Q: The target is a transcriptional regulator from Gammaproteobacteria, possibly a single domain of it, and the binder is a nanobody of 123 residues.

The target sequence is: MMSCEQHDYIEIACLYRYPVRLTLTNGEHIAGVALDTARNDDQEECLKLRIGDEVRLLPLASLACMIAARPNPHFVQVDFD

The starting design is: AVQLQASGGGFVQPGGSLRLSCAASGFTFSIALSGWFRQAPGKEREFVSAILVKTGVTYYADSVKGRFTISRDNSKNTVYLQMNSLRAEDTATYYCAAILSGRVITFGDFDYWGQGTQVTVSS

A model of the two together, with the target as the first chain:
Amino acid sequence: MMSCEQHDYIEIACLYRYPVRLTLTNGEHIAGVALDTARNDDQEECLKLRIGDEVRLLPLASLACMIAARPNPHFVQVDFD
Amino acid sequence: AVQLQASGGGFVQPGGSLRLSCAASGFTFSIALSGWFRQAPGKEREFVSAILVKTGVTYYADSVKGRFTISRDNSKNTVYLQMNSLRAEDTATYYCAAILSGRVITFGDFDYWGQGTQVTVSS
């Protein structure tokens, strides 16, 4: 379960449209621009990530780590595990 | 505690190259991010480059992209800054710095600093 502090960093990344590198709990690595949060068809809260011209919804529960792709004033790395 | 030792500075002509080293000792298993800053006389200290030591993800200031390369050798607890195509404006004291592990790491968390090593680029 993601803490309130960890969730705040997801919201910050979305607010500023930060490019991020994500590691999922299954070991998959995904890079993209954080856009927003939204619920999927299963009512799970997800991170909406822009990958090139595509958008992908990633359940927040599937995130293990978020790393800034470029320097920013708010974070370098956030661990969710 | 962590101790950082920067070395490799020197005097070089424009267009030349230098390689800086930052050797860490002490409580080194906890280092998450290692980086380089520089300060010229009369100027504020500025970010140059950093590397997440476990993953190898790198960061560069725009002024050095394409010319400087940060790398690591975790077996030696050492981070390197290869500086190519040096310019007079790269003249500064270079400091290595580190952030320790945590669930959240920010670029403002550099709490450990080495002594500076001087880089002078002049014709």

How does this design sit on the target?

A: All structures and effects here come from computation, not from experiment. Numbering runs sequentially along each chain and follows no antibody scheme.

The binder's CDR3 lies along a target strand, with backbone hydrogen bonds from I105 to target V76 and Q77, and from R103 to target D79. Binder V104 reaches Y9 on a target helix, while T106 and F107 rest against a target loop. In CDR2, L52, V57 and Y59 cover a patch that includes target R21, I67 and A68. Side chains from all three CDRs, including L33 of CDR1, gather around target V76.

Q: Binder F107 in CDR3 rests against target P71, F75 and V76. Is the F107Y candidate a gain or a loss for binding?

A: A large predicted loss, so the start remains the running best. The tyrosine keeps target P71 and V76 but loses F75. Its hydroxyl is the only addition, which suggests that this largely nonpolar spot has little room for a polar tip.

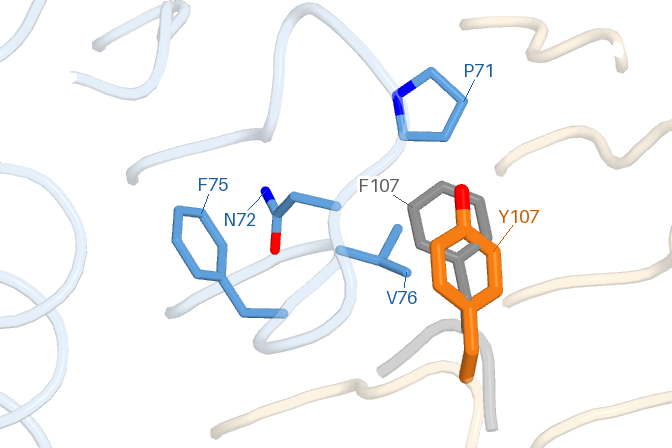
Binder F107Y, with the old side chain in gray, the new one in orange, and target P71, N72, F75 and V76 in blue. Only one of the repeated predictions is pictured each time, with dashes for its possible hydrogen bonds; the discussion ignores those that don't recur across predictions.

Q: Binder L52 in CDR2 touches target I67 and V76. What does L52I do to the interaction?

A: It is predicted to loosen it, and leucine stays. Isoleucine touches the same residues, so the contacts don't explain the drop. Branching closer to the backbone may fit less comfortably.

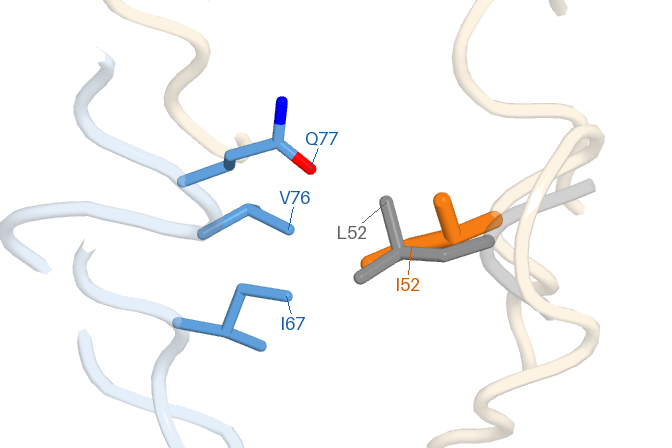
Binder L52I beside target I67, V76 and Q77.

Q: In CDR3, R103 hydrogen-bonds to the backbone of target D79 and D81, and V104 touches target Y9 and V78. How do R103K and V104I together affect binding strength?

A: Computed binding strength is about the same, and neither swap is kept. The lysine holds the backbone bond to target D79 and forms a salt bridge with D81, while the isoleucine adds target E5. Extra contacts evidently need not bring a net benefit.

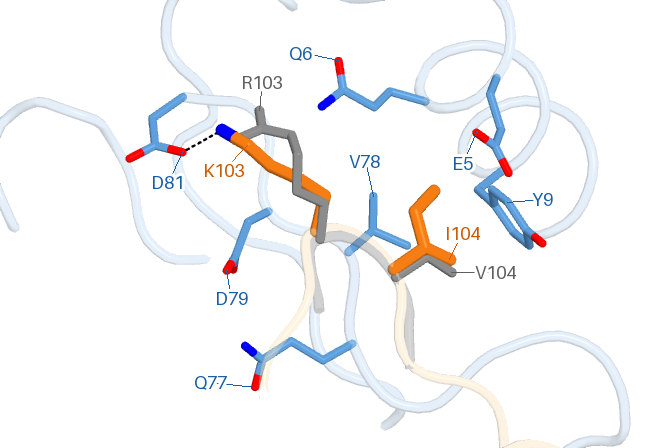
Binder R103K and V104I with target E5, Y9, V78, D79 and D81.

Q: Binder G102 in CDR3 only grazes target D79. If the running best acquires G102S, which way does binding move?

A: Upward, the prediction says, and this candidate becomes the running best. Serine also just grazes target D79, so no new contact explains it. Glycine is very flexible, and replacing it may steady the loop next to the stretch that pairs with the target strand.

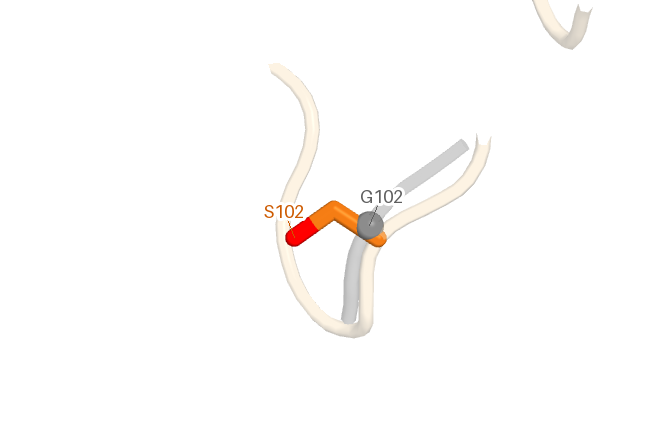
Binder G102S, with no target residue close enough to be drawn.

Q: Binder L33 in CDR1 leans on target V76. Is L33F a gain or a loss?

A: Seemingly neither; the prediction is a wash, and the swap is set aside. Phenylalanine still meets target V76, while binder V57 loses its contact with target R21. Either hydrophobic side chain appears able to cover target V76.

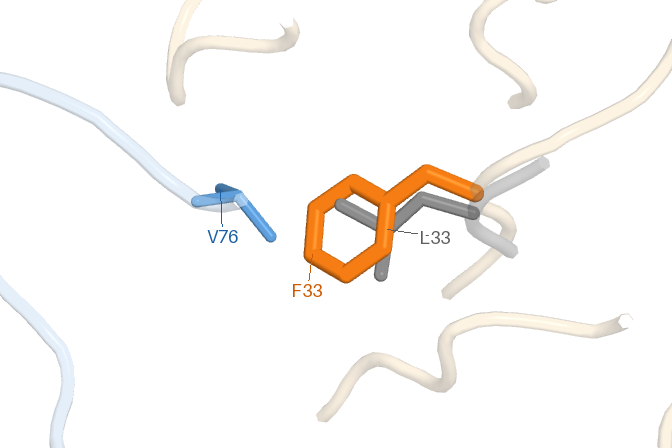
Binder L33F next to target V76.

Q: Say what R103K does alone, replacing the arginine that bonds to the backbone of target D79 and D81.

A: Nothing notable; the modelled interaction holds, and arginine stays. Lysine makes the same hydrogen bonds, this time without a salt bridge to target D81. One long, positive side chain seems to stand in for the other.

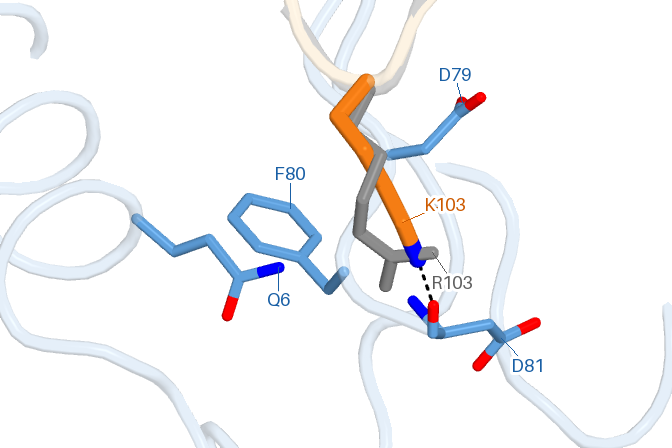
Binder R103K with target Q6, D79, F80 and D81.

Q: In CDR2, V57 touches target R21. Binder Y59 hydrogen-bonds to the backbone of target A68 and lies against A68, R70, P71 and V76. What is the impact of V57Y with Y59F?

A: Predicted binding strength decreases, and both swaps are dropped. Binder Y57 reaches target R21, I67 and A69 and bonds to the A69 backbone. Binder F59, however, loses the bond to target A68 and the contact with R70. Those losses may outweigh the additions, though this pair alone cannot assign the blame.

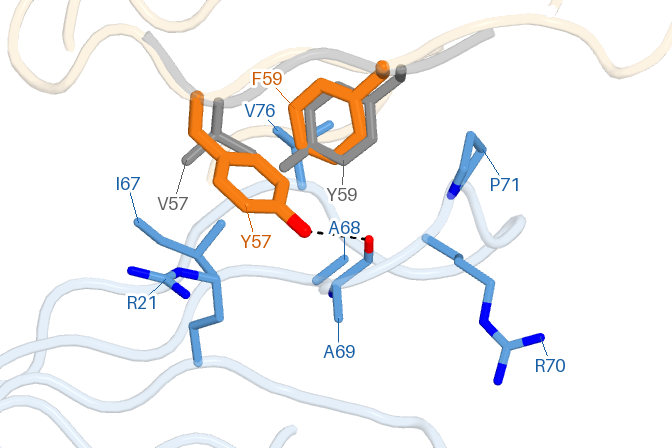
Binder V57Y and Y59F with target R21, I67, A68, A69, R70, P71 and V76.

Q: Suppose that same Y59, with its ring on the target and its bond to target A68, undergoes Y59M. Where does binding go?

A: Sharply downward in the prediction, so tyrosine stays. Methionine keeps only target P71 and V76. It has neither a hydroxyl nor a flat ring, and losing both the hydrogen bond and the broad packing probably explains the fall.

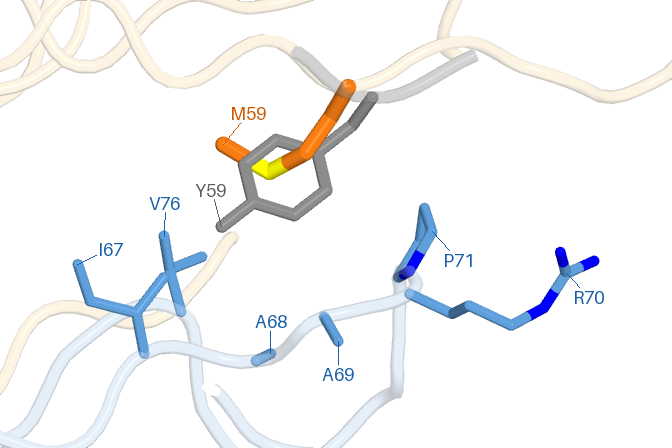
Binder Y59M near target A68, R70, P71 and V76.

Q: Binder S102 hardly reaches target D79. Is S102N a gain or a loss?

A: Neither, as computed, and serine remains. Asparagine makes the same marginal contact. That fits the idea that leaving glycine behind matters more than which small polar residue replaces it.

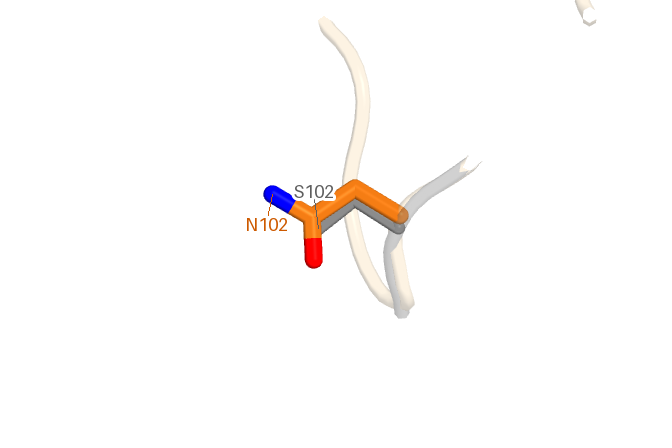
Binder S102N, with no target residue near enough to appear.

Q: Binder Y59 still bonds to target A68 and touches R70, P71 and V76. What does Y59F alone do to the interaction?

A: It loosens the predicted interaction, and tyrosine is retained. The ring still meets target A68, P71 and V76, but the hydrogen bond and the R70 contact disappear, and binder V57 slips off target R21. The hydroxyl therefore seems to matter, and its removal could account for the drop when V57Y accompanies it.

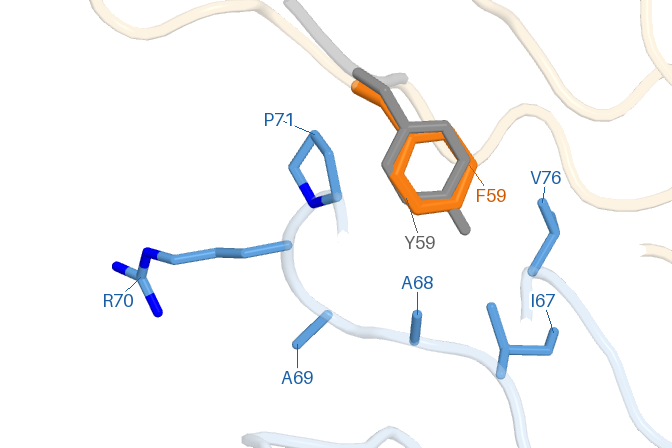
Binder Y59F with target I67, A68, A69, R70, P71 and V76.

Q: In the running best, binder T106 touches target H74 and F75, and binder F107 touches target P71 and V76. What is the impact of T106I with F107V?

A: Computed binding strength falls steeply, and both swaps are discarded. The candidate has no reliable predicted placement, so its contacts can't be described. Valine may be too small to fill the space of the phenyl ring, but the effects of the two swaps can't be separated.

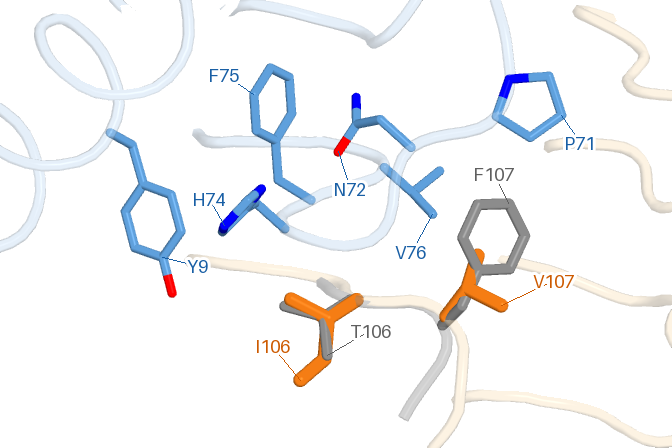
Binder T106I and F107V with target Y9, P71, N72, H74, F75 and V76.

Q: Back in CDR2, L52 sits against target I67 and V76. Which direction does binding move with L52Y?

A: Far downward in the model, and the swap is not kept. Tyrosine retains target I67 and gains packing and a hydrogen bond with Q77, but leaves V76. Binder framework residue K65 also comes close to target R70, a like charge. The ring is probably too bulky for a space that suits leucine's shape.

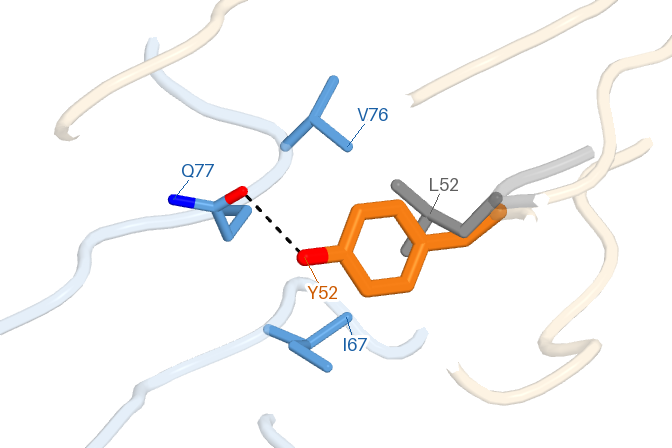
Binder L52Y beside target I67, V76 and Q77.

Q: Binder L33 covers target V76, and binder S102 skims target D79. Is L33F combined with S102K a gain or a loss?

A: A predicted gain, and both swaps enter the running best. Phenylalanine covers target V76 and lysine only skims D79, so the contacts offer no explanation. Since L33F alone is a wash, the lysine or the combination is probably responsible. A positive charge may be welcome near the acidic target D79 and D81.

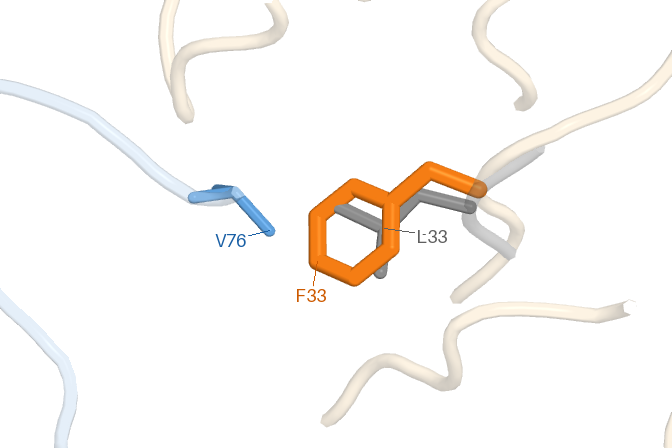
Binder L33F against target V76.

Q: Binder V104 lies against target Y9 and V78. Say what V104I does on its own.

A: The modelled interaction holds about steady, and valine stays. Isoleucine keeps both contacts and again reaches target E5. There appears to be room for the extra carbon, but little reward for it.

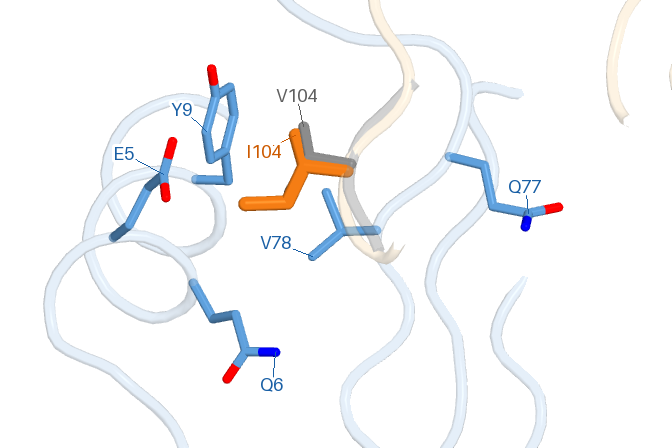
Binder V104I with target E5, Q6, Y9, Q77 and V78.

Q: Binder I105 pairs its backbone with target V76 and Q77 and nestles against both. How does I105N affect binding strength?

A: Predicted strength decreases greatly, so isoleucine remains. The binder's position becomes too uncertain to read contacts from. A polar amide probably suits the hydrophobic cluster around target V76 poorly, and asparagine is also less inclined to form a strand.

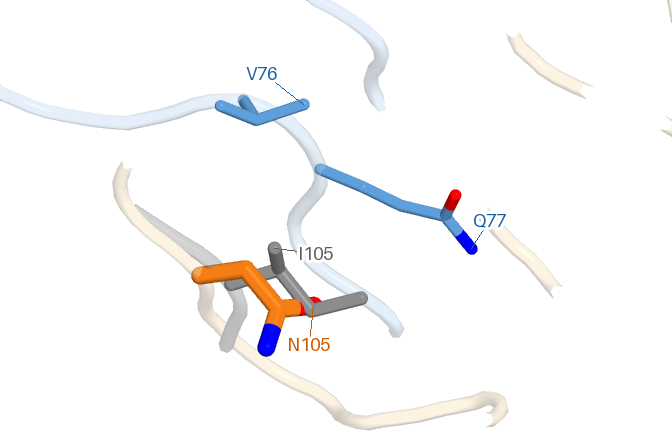
Binder I105N beside target V76 and Q77.

Q: Binder R103 now makes just its backbone bond to target D79. If the running best acquires R103W, where does binding go?

A: Upward, as computed, making this candidate the running best. Tryptophan keeps the backbone bond and settles against target E5, Q6 and Y9 on the helix and V78 on the strand, while binder V104 gives up target V78. The broad ring likely buries a surface between helix and strand that arginine and lysine leave uncovered.

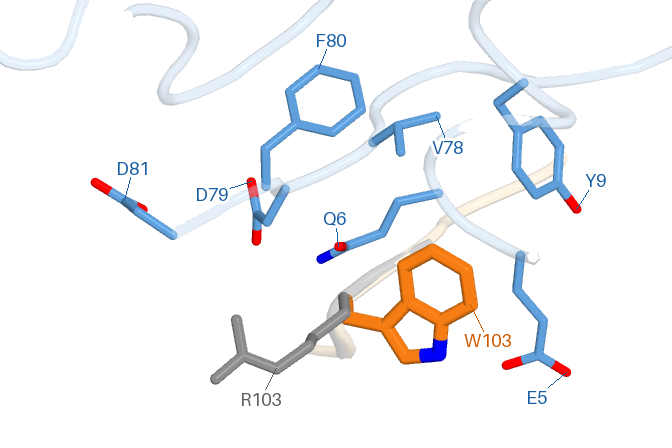
Binder R103W with target E5, Q6, Y9, V78 and D79.

Q: Binder V57 now only brushes target R21 and I67, while binder I105 holds target V76 and Q77. Is V57D with I105S a gain or a loss?

A: A heavy predicted loss, and neither swap is carried forward. No dependable arrangement of the complex emerges. The resemblance to I105N suggests that a polar residue at binder position 105 is again a problem, although the aspartate may contribute too.

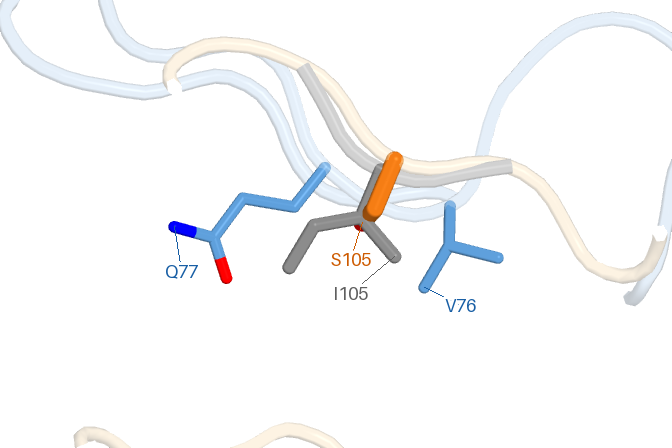
Binder I105S next to target V76 and Q77.

Q: With binder I105 still bonded to and resting on target V76 and Q77, what does I105L do to the interaction?

A: Nothing notable is predicted, and isoleucine stays. Leucine preserves the backbone bonds and the packing against target Q77, though not against V76. A hydrophobic side chain of similar size seems sufficient as long as the strand pairing survives.

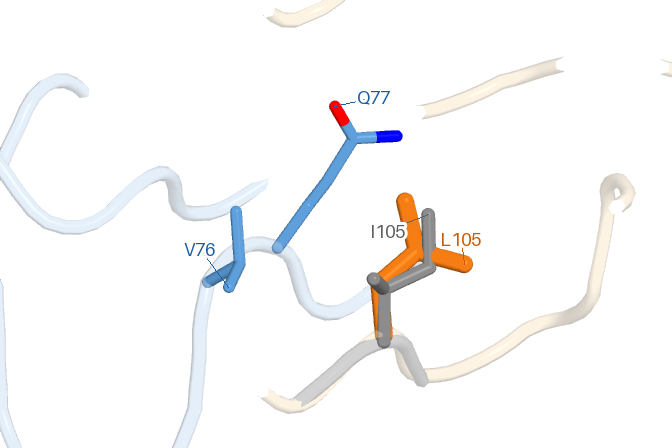
Binder I105L with target V76 and Q77.

Q: Which design ranks best overall?

A: The one carrying L33F, G102K and R103W relative to the start. Its predicted binding is far better than the starting design's, and its interface is modelled with confidence.

Its sequence is: AVQLQASGGGFVQPGGSLRLSCAASGFTFSIAFSGWFRQAPGKEREFVSAILVKTGVTYYADSVKGRFTISRDNSKNTVYLQMNSLRAEDTATYYCAAILSKWVITFGDFDYWGQGTQVTVSS

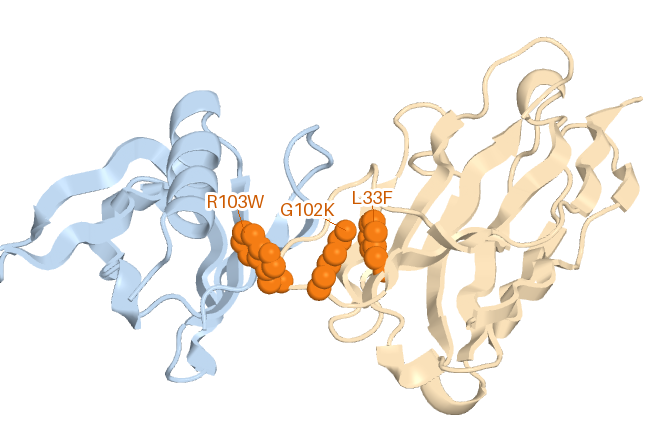
The whole final complex, with the target in pale blue, the binder in pale orange and the side chains that differ from the start as orange spheres.

Q: What does this target want from a binder?

A: The predictions favor a CDR3 whose backbone pairs with target V76, Q77 and D79, together with a snug hydrophobic cluster around target V76. On the binder, that means leucine at 52, phenylalanine at 107, isoleucine or leucine at 105, and phenylalanine or leucine at 33. Position 59 does best with tyrosine, which offers both a ring and a hydrogen bond to target A68.

They also favor tryptophan at binder position 103 to span the target's helix and strand, with valine or isoleucine at 104 against target Y9. At binder position 102, a polar side chain is preferred to glycine, and lysine ranks highest in the company of F33.

The things to avoid, according to the predictions, are a polar residue at 105, a hydroxyl on the ring at 107, isoleucine or a bulky tyrosine at 52, the T106I and F107V pair, and any loss of the hydroxyl or ring at 59.